# Interface swaps in a minibinder against transcription elongation factor 1 homolog

Target, transcription elongation factor 1 homolog: MGKRKSSKPPPKKVAPKVATAFTCPFCNHENAVVAKMDQLTGKGMVECTICGQRYTTIISHLSEPIDVYSDWIDACDKINRGDGR

Starting minibinder, 90 residues: PSRAEIRAMLRELDEMLEELLRYAREISLDEVREYALYLMLNIAQAMYIAPEPDYRKMRRIHRLKKRAMRATSRDELIRIIREARRVVNQ

The site combined an acidic target helix, running from I66 to D77, with neighboring loops and an N-terminal stretch rich in lysine and proline. In the starting design, binder helix 3 lay against the acidic helix, while helix 2 mainly met the loops. All structures and binding outcomes described here were computed from models of the complex, and none was measured. Each round's swaps were made in the binder, on the best design so far, and judged against it.

## Helix 2 and the adjoining positions

The first round swapped L to E at position 41 and A to N at position 44, and predicted affinity was lower. Binder L41 had rested against target E64, while A44 had grazed target I66. The variant could not be placed reliably, so repulsion between the two glutamates was only a possible cause.

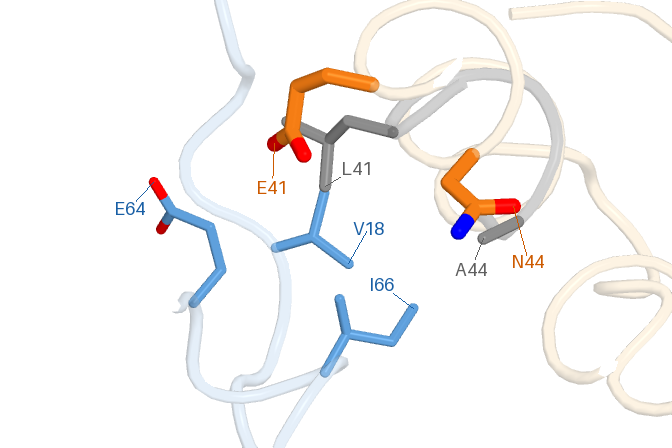
L to E at position 41 and A to N at position 44 near target V18, E64 and I66, with old side chains gray, new ones orange and target residues blue. The close-ups each come from a single predicted structure, whose polar contacts are dashed; only those that persist from model to model count as bonds in the text.

Pairing E to S at position 26 with L to K at position 41 also lowered predicted affinity. Binder E26, in a loop, had no lasting contact. Lysine might have been expected to suit target E64, but no dependable binding mode emerged to show such a pairing.

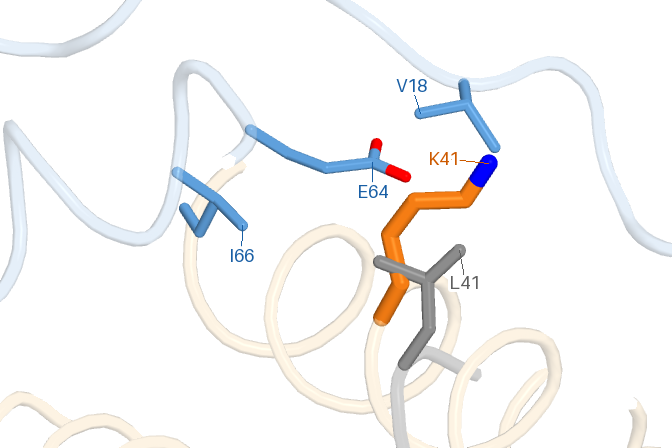
L to K at position 41, beside target V18, E64 and I66.

With E to D at position 26 and Y to F at position 48, predicted affinity fell. Binder Y48 had nestled among target A19, F22, I66 and Y69 and hydrogen-bonded to the backbone of target T23. Phenylalanine keeps the ring but lacks the hydroxyl, so loss of that bond may have contributed, although the new complex was uncertain.

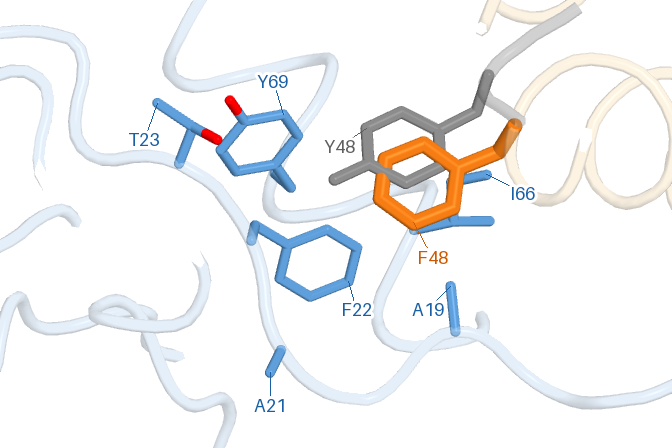
Y to F at position 48, among target A19, F22, T23, I66 and Y69.

## Helix 3 and the acidic face

The next round combined I to N at position 27 with K to Y at position 66 and gave lower predicted affinity. Binder I27 had no regular partner, whereas K66 had formed a salt bridge with target D71. Uncharged tyrosine cannot replace that bridge, a plausible cost that the poorly defined model could not confirm.

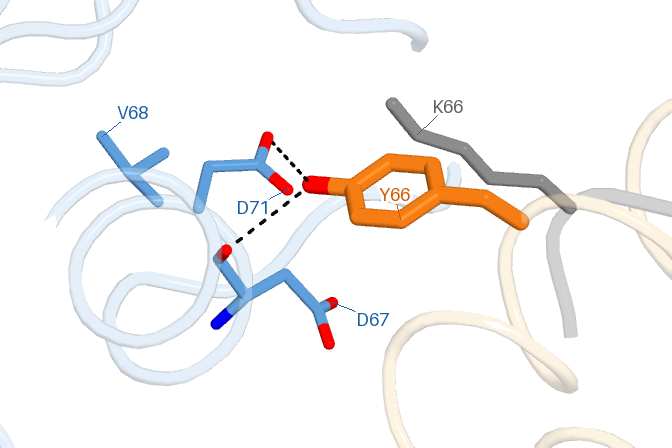
K to Y at position 66, with target D67, V68 and D71.

Swapping Y to V at position 48 and K to N at position 66 reduced predicted affinity. Valine lacks the reach and hydroxyl that had served the site around target F22 and T23, and asparagine offers no charge to target D71. Either could have mattered, and the binder's placement was unresolved.

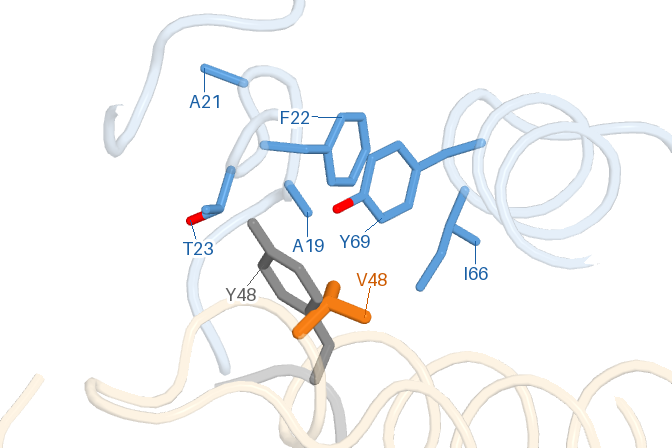
Y to V at position 48, facing target A19, F22, T23 and Y69.

After M to Y at position 58 and H to Y at position 62, predicted affinity was lower. Binder M58 had leaned on target Y69, and H62 had lain against target D67 and S70 while hydrogen-bonding to D71. The larger rings may have crowded the facing helices, but there was no trustworthy structure to check.

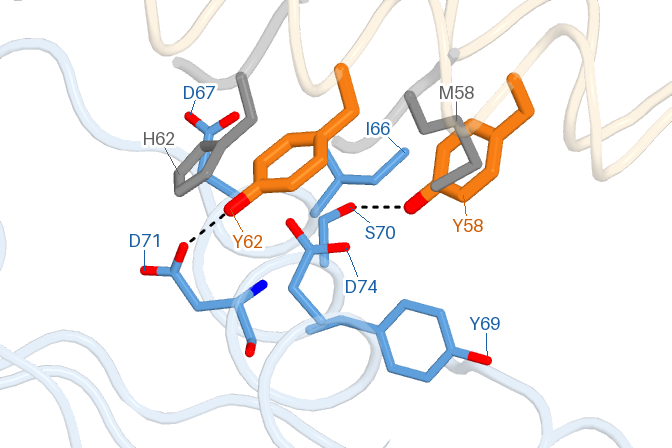
M to Y at position 58 and H to Y at position 62, opposite target D67, Y69, S70 and D71.

H to R at position 62, together with K to H at position 65, likewise lowered predicted affinity. Histidine is shorter than lysine and mostly neutral, so it probably could not keep the salt bridge from binder K65 to target D67. Arginine may also have fitted poorly beside target S70 and D71, though the new contacts could not be established.

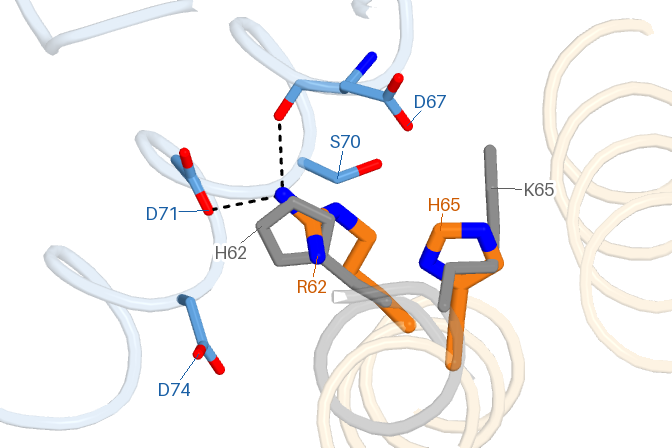
H to R at position 62 and K to H at position 65, near target D67, S70, D71 and D74.

I to L at position 27 and R to N at position 59 left predicted affinity about the same. Binder R59 had lain along target I73 and formed salt bridges with D74 and D77, whereas asparagine merely touched D74. New contacts may have compensated: binder L27 met target K8, and binder Y38 hydrogen-bonded to the backbone of target V14. The starting sequence remained the best design so far.

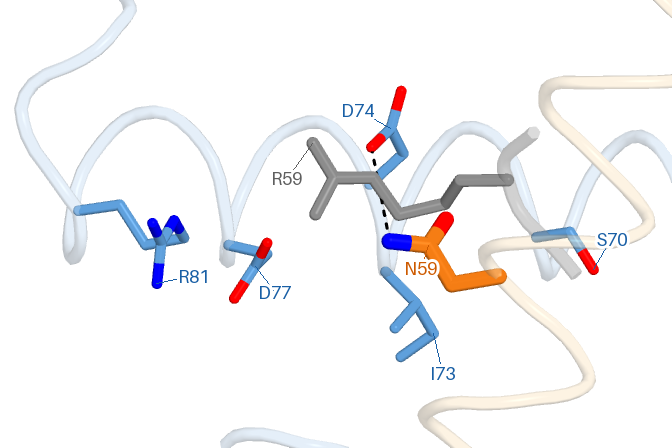
R to N at position 59, with target I73, D74 and D77.

The following round joined E to S at position 26 with K to R at position 65, and predicted affinity was higher. Binder R65 kept the salt bridge with target D67 and added a hydrogen bond to the backbone of target L62, as arginine's branched head group allows. Position 26 still had no stable contact, making arginine the likelier contributor, though it was not tested alone. Both swaps were carried forward.

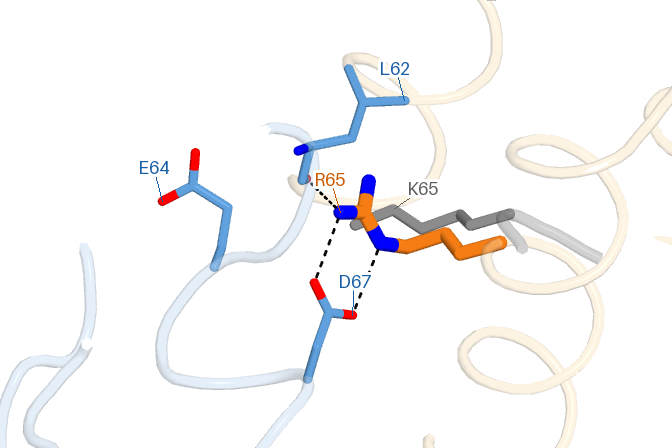
K to R at position 65, beside target L62, E64 and D67.

## The site around target F22 and the N-terminal stretch

L to A at position 21 with Y to E at position 48 gave far lower predicted affinity. Binder L21 had not engaged the target, but shortening it may have disturbed the binder's own packing. Glutamate also removed the ring that had met target F22 and Y69. No reliable complex was obtained, and the two effects could not be separated.

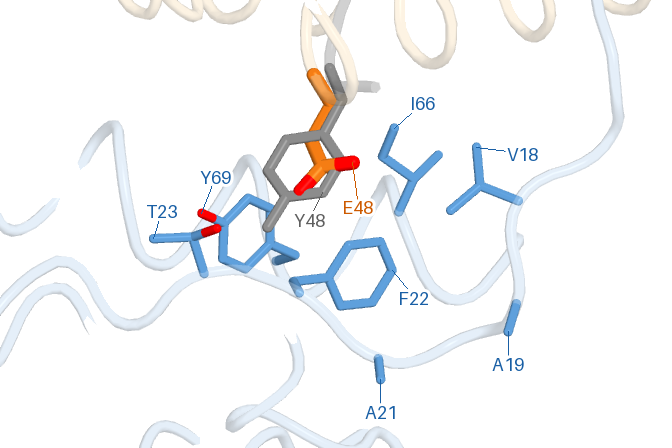
Y to E at position 48, among target A19, F22, T23, I66 and Y69.

When Y to H at position 48 accompanied M to N at position 69, predicted affinity dropped sharply. Smaller, more polar side chains replaced those that had covered target F22 and L62, respectively. Lost hydrophobic contact was a reasonable inference, although the variant's position was uncertain.

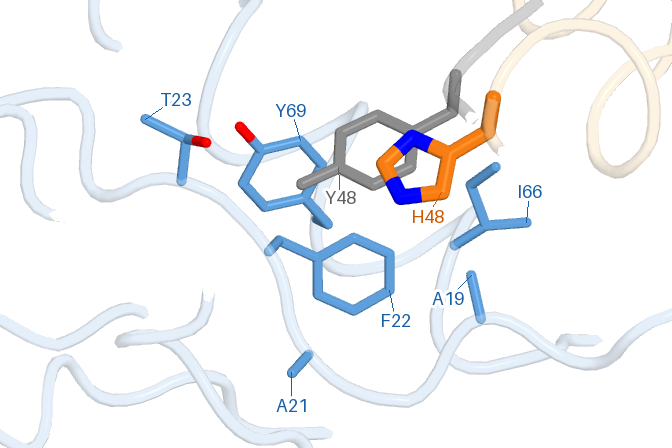
Y to H at position 48, near target A19, F22, T23 and Y69.

M to A at position 16 and S to D at position 26 made little difference to predicted affinity and were not kept. Alanine gave up the contacts of binder M16 with target K12 and V14, which suggested that these were dispensable here. Position 26 again found no consistent partner.

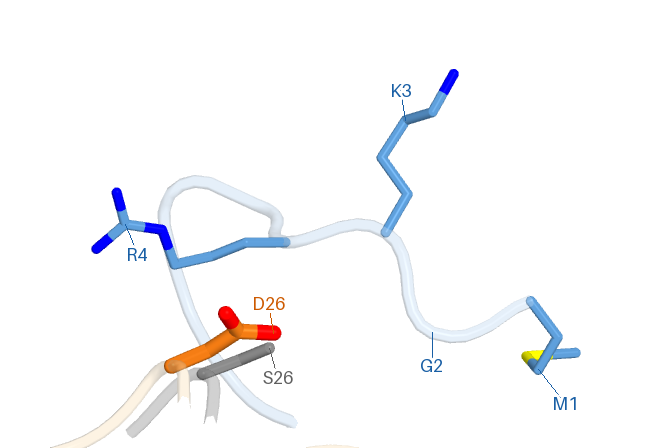
S to D at position 26, with target M1, G2, K3 and R4.

With I to M at position 27 and Y to L at position 55, predicted affinity was far higher, and both swaps were retained. Binder Y55 had only brushed target T23 and Y69, and neither I27 nor the two new residues held a steady contact in this round. The contacts did not explain the gain.

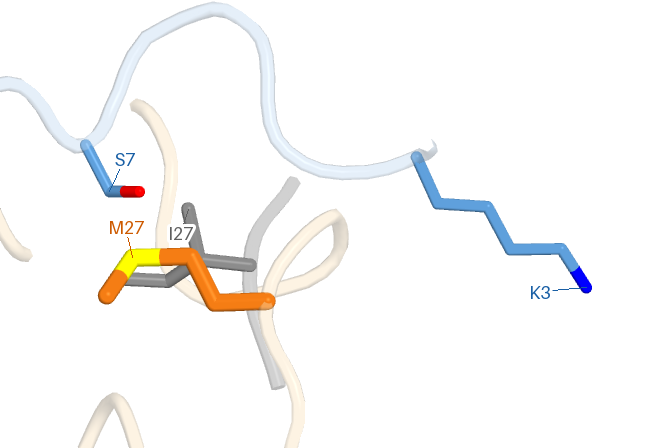
I to M at position 27, near target K3 and S7.

Y to L at position 23 and N to I at position 42 left predicted affinity essentially level, and neither was adopted. Binder Y23 had rested on target S6, while leucine just skimmed S7. Isoleucine lost the contacts of binder N42 with target A15 and P16. These interactions appeared to contribute little.

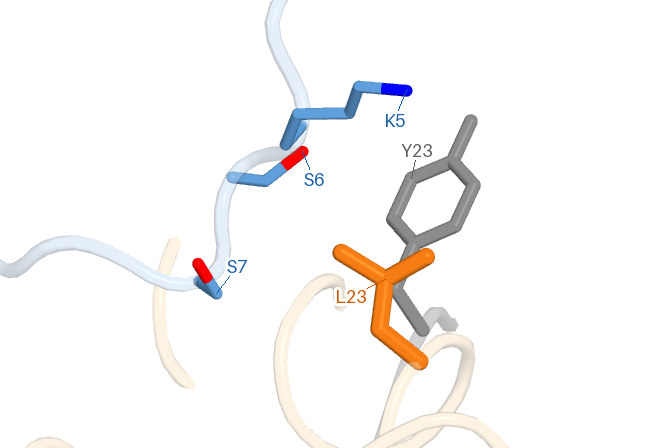
Y to L at position 23, beside target K5, S6 and S7.

Combining L to K at position 41 with Y to E at position 48 produced no clear change in predicted affinity. Binder K41 still lay against target E64, and E48 kept contact with target F22 and Y69 and the hydrogen bond to the T23 backbone, though it lost A19. Elsewhere, binder M58 shifted from target I66 to I73, binder Q45 left target V18, and binder R65 lost its backbone bond. Both swaps had earlier appeared in unfavorable pairs, so their effects seemed to depend on the surrounding sequence. Neither was kept.

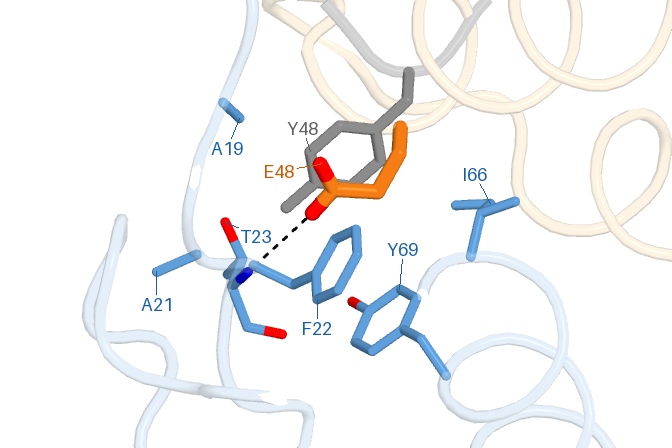
Y to E at position 48, with target A19, F22, T23 and Y69.

## The loops around target V18 and L62

M to L at position 9 and Q to N at position 45 raised predicted affinity. Leucine preserved the contact with target P16. Binder N45 stayed against target V18 and added hydrogen bonds to the backbone of target K17 and A19, while binder L41 gained contact with target V18 and binder M58 with target S70. The shorter amide may have matched the exposed loop backbone better, although its effect was not isolated. Both swaps entered the best design so far.

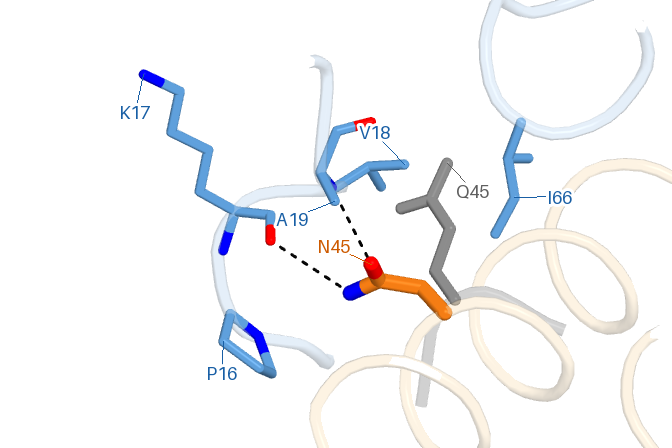
Q to N at position 45, alongside target P16, K17, V18 and A19.

Following L to N at position 41 and R to K at position 65, predicted affinity was much lower. Binder N41 touched target E64 but no longer V18, and K65 kept the salt bridge to target D67 without the bond to the L62 backbone. Binder N45, E19 and Y35 also lost their links to target K17, P10 and K12, respectively. New contacts from binder E31, E34 and N45 to target K8, L62 and E64, respectively, apparently did not compensate.

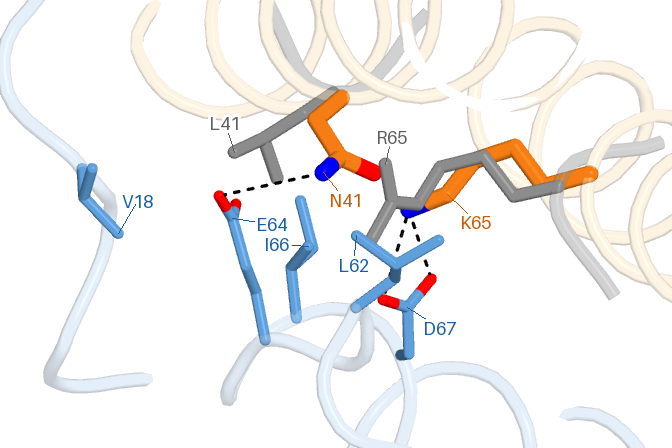
L to N at position 41 and R to K at position 65, near target V18, L62, E64 and D67.

N to L at position 42 with R to Y at position 65 lowered predicted affinity steeply. Binder N42 had made only glancing contact with target A15, P16 and V18, whereas R65 had held both target D67 and the L62 backbone. Losing arginine therefore seemed the likelier cause, though the modeled arrangement was too uncertain to tell.

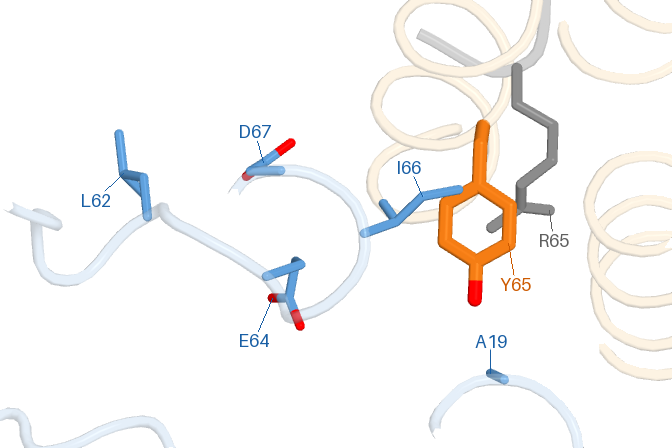
R to Y at position 65, facing target L62, E64 and D67.

## The interface as a whole

The best design overall had far higher predicted affinity than the start and a confidently modeled interface. It carried M to L at position 9, E to S at position 26, I to M at position 27, Q to N at position 45, Y to L at position 55 and K to R at position 65.

Final minibinder: PSRAEIRALLRELDEMLEELLRYARSMSLDEVREYALYLMLNIANAMYIAPEPDLRKMRRIHRLRKRAMRATSRDELIRIIREARRVVNQ

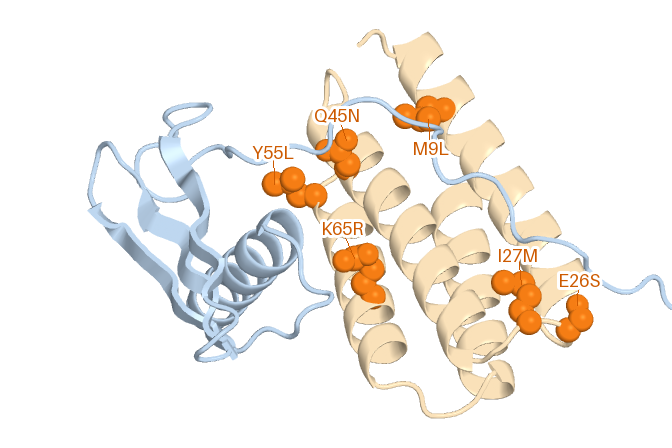
The whole final complex, with the target pale blue, the binder pale orange and side chains that differ from the start as orange spheres.

The predictions favored a basic helix 3 opposite the target's acidic helix, with binder R65 at target D67, binder H62 and K66 at target D71, and binder R59 and R63 at target D74, although R59 appeared replaceable in one pairing. They also favored side chains that hydrogen-bond to exposed target backbone: asparagine at position 45, tyrosine at 48 and arginine at 65. Hydrophobic support came from binder L41 against target V18, binder M58 against target I66 and Y69, and binder M69 against target L62. Binder M27, which met target P9 in the final model, was favored together with L55 for reasons that remained unclear.

Because all swaps came in pairs, the cautions are provisional. The predictions argued against giving up arginine at position 65, removing the charge at 66, or placing tyrosines at both 58 and 62. They generally disfavored a polar residue at 41 or a replacement for tyrosine at 48, though lysine and glutamate at those positions were tolerated together in one design.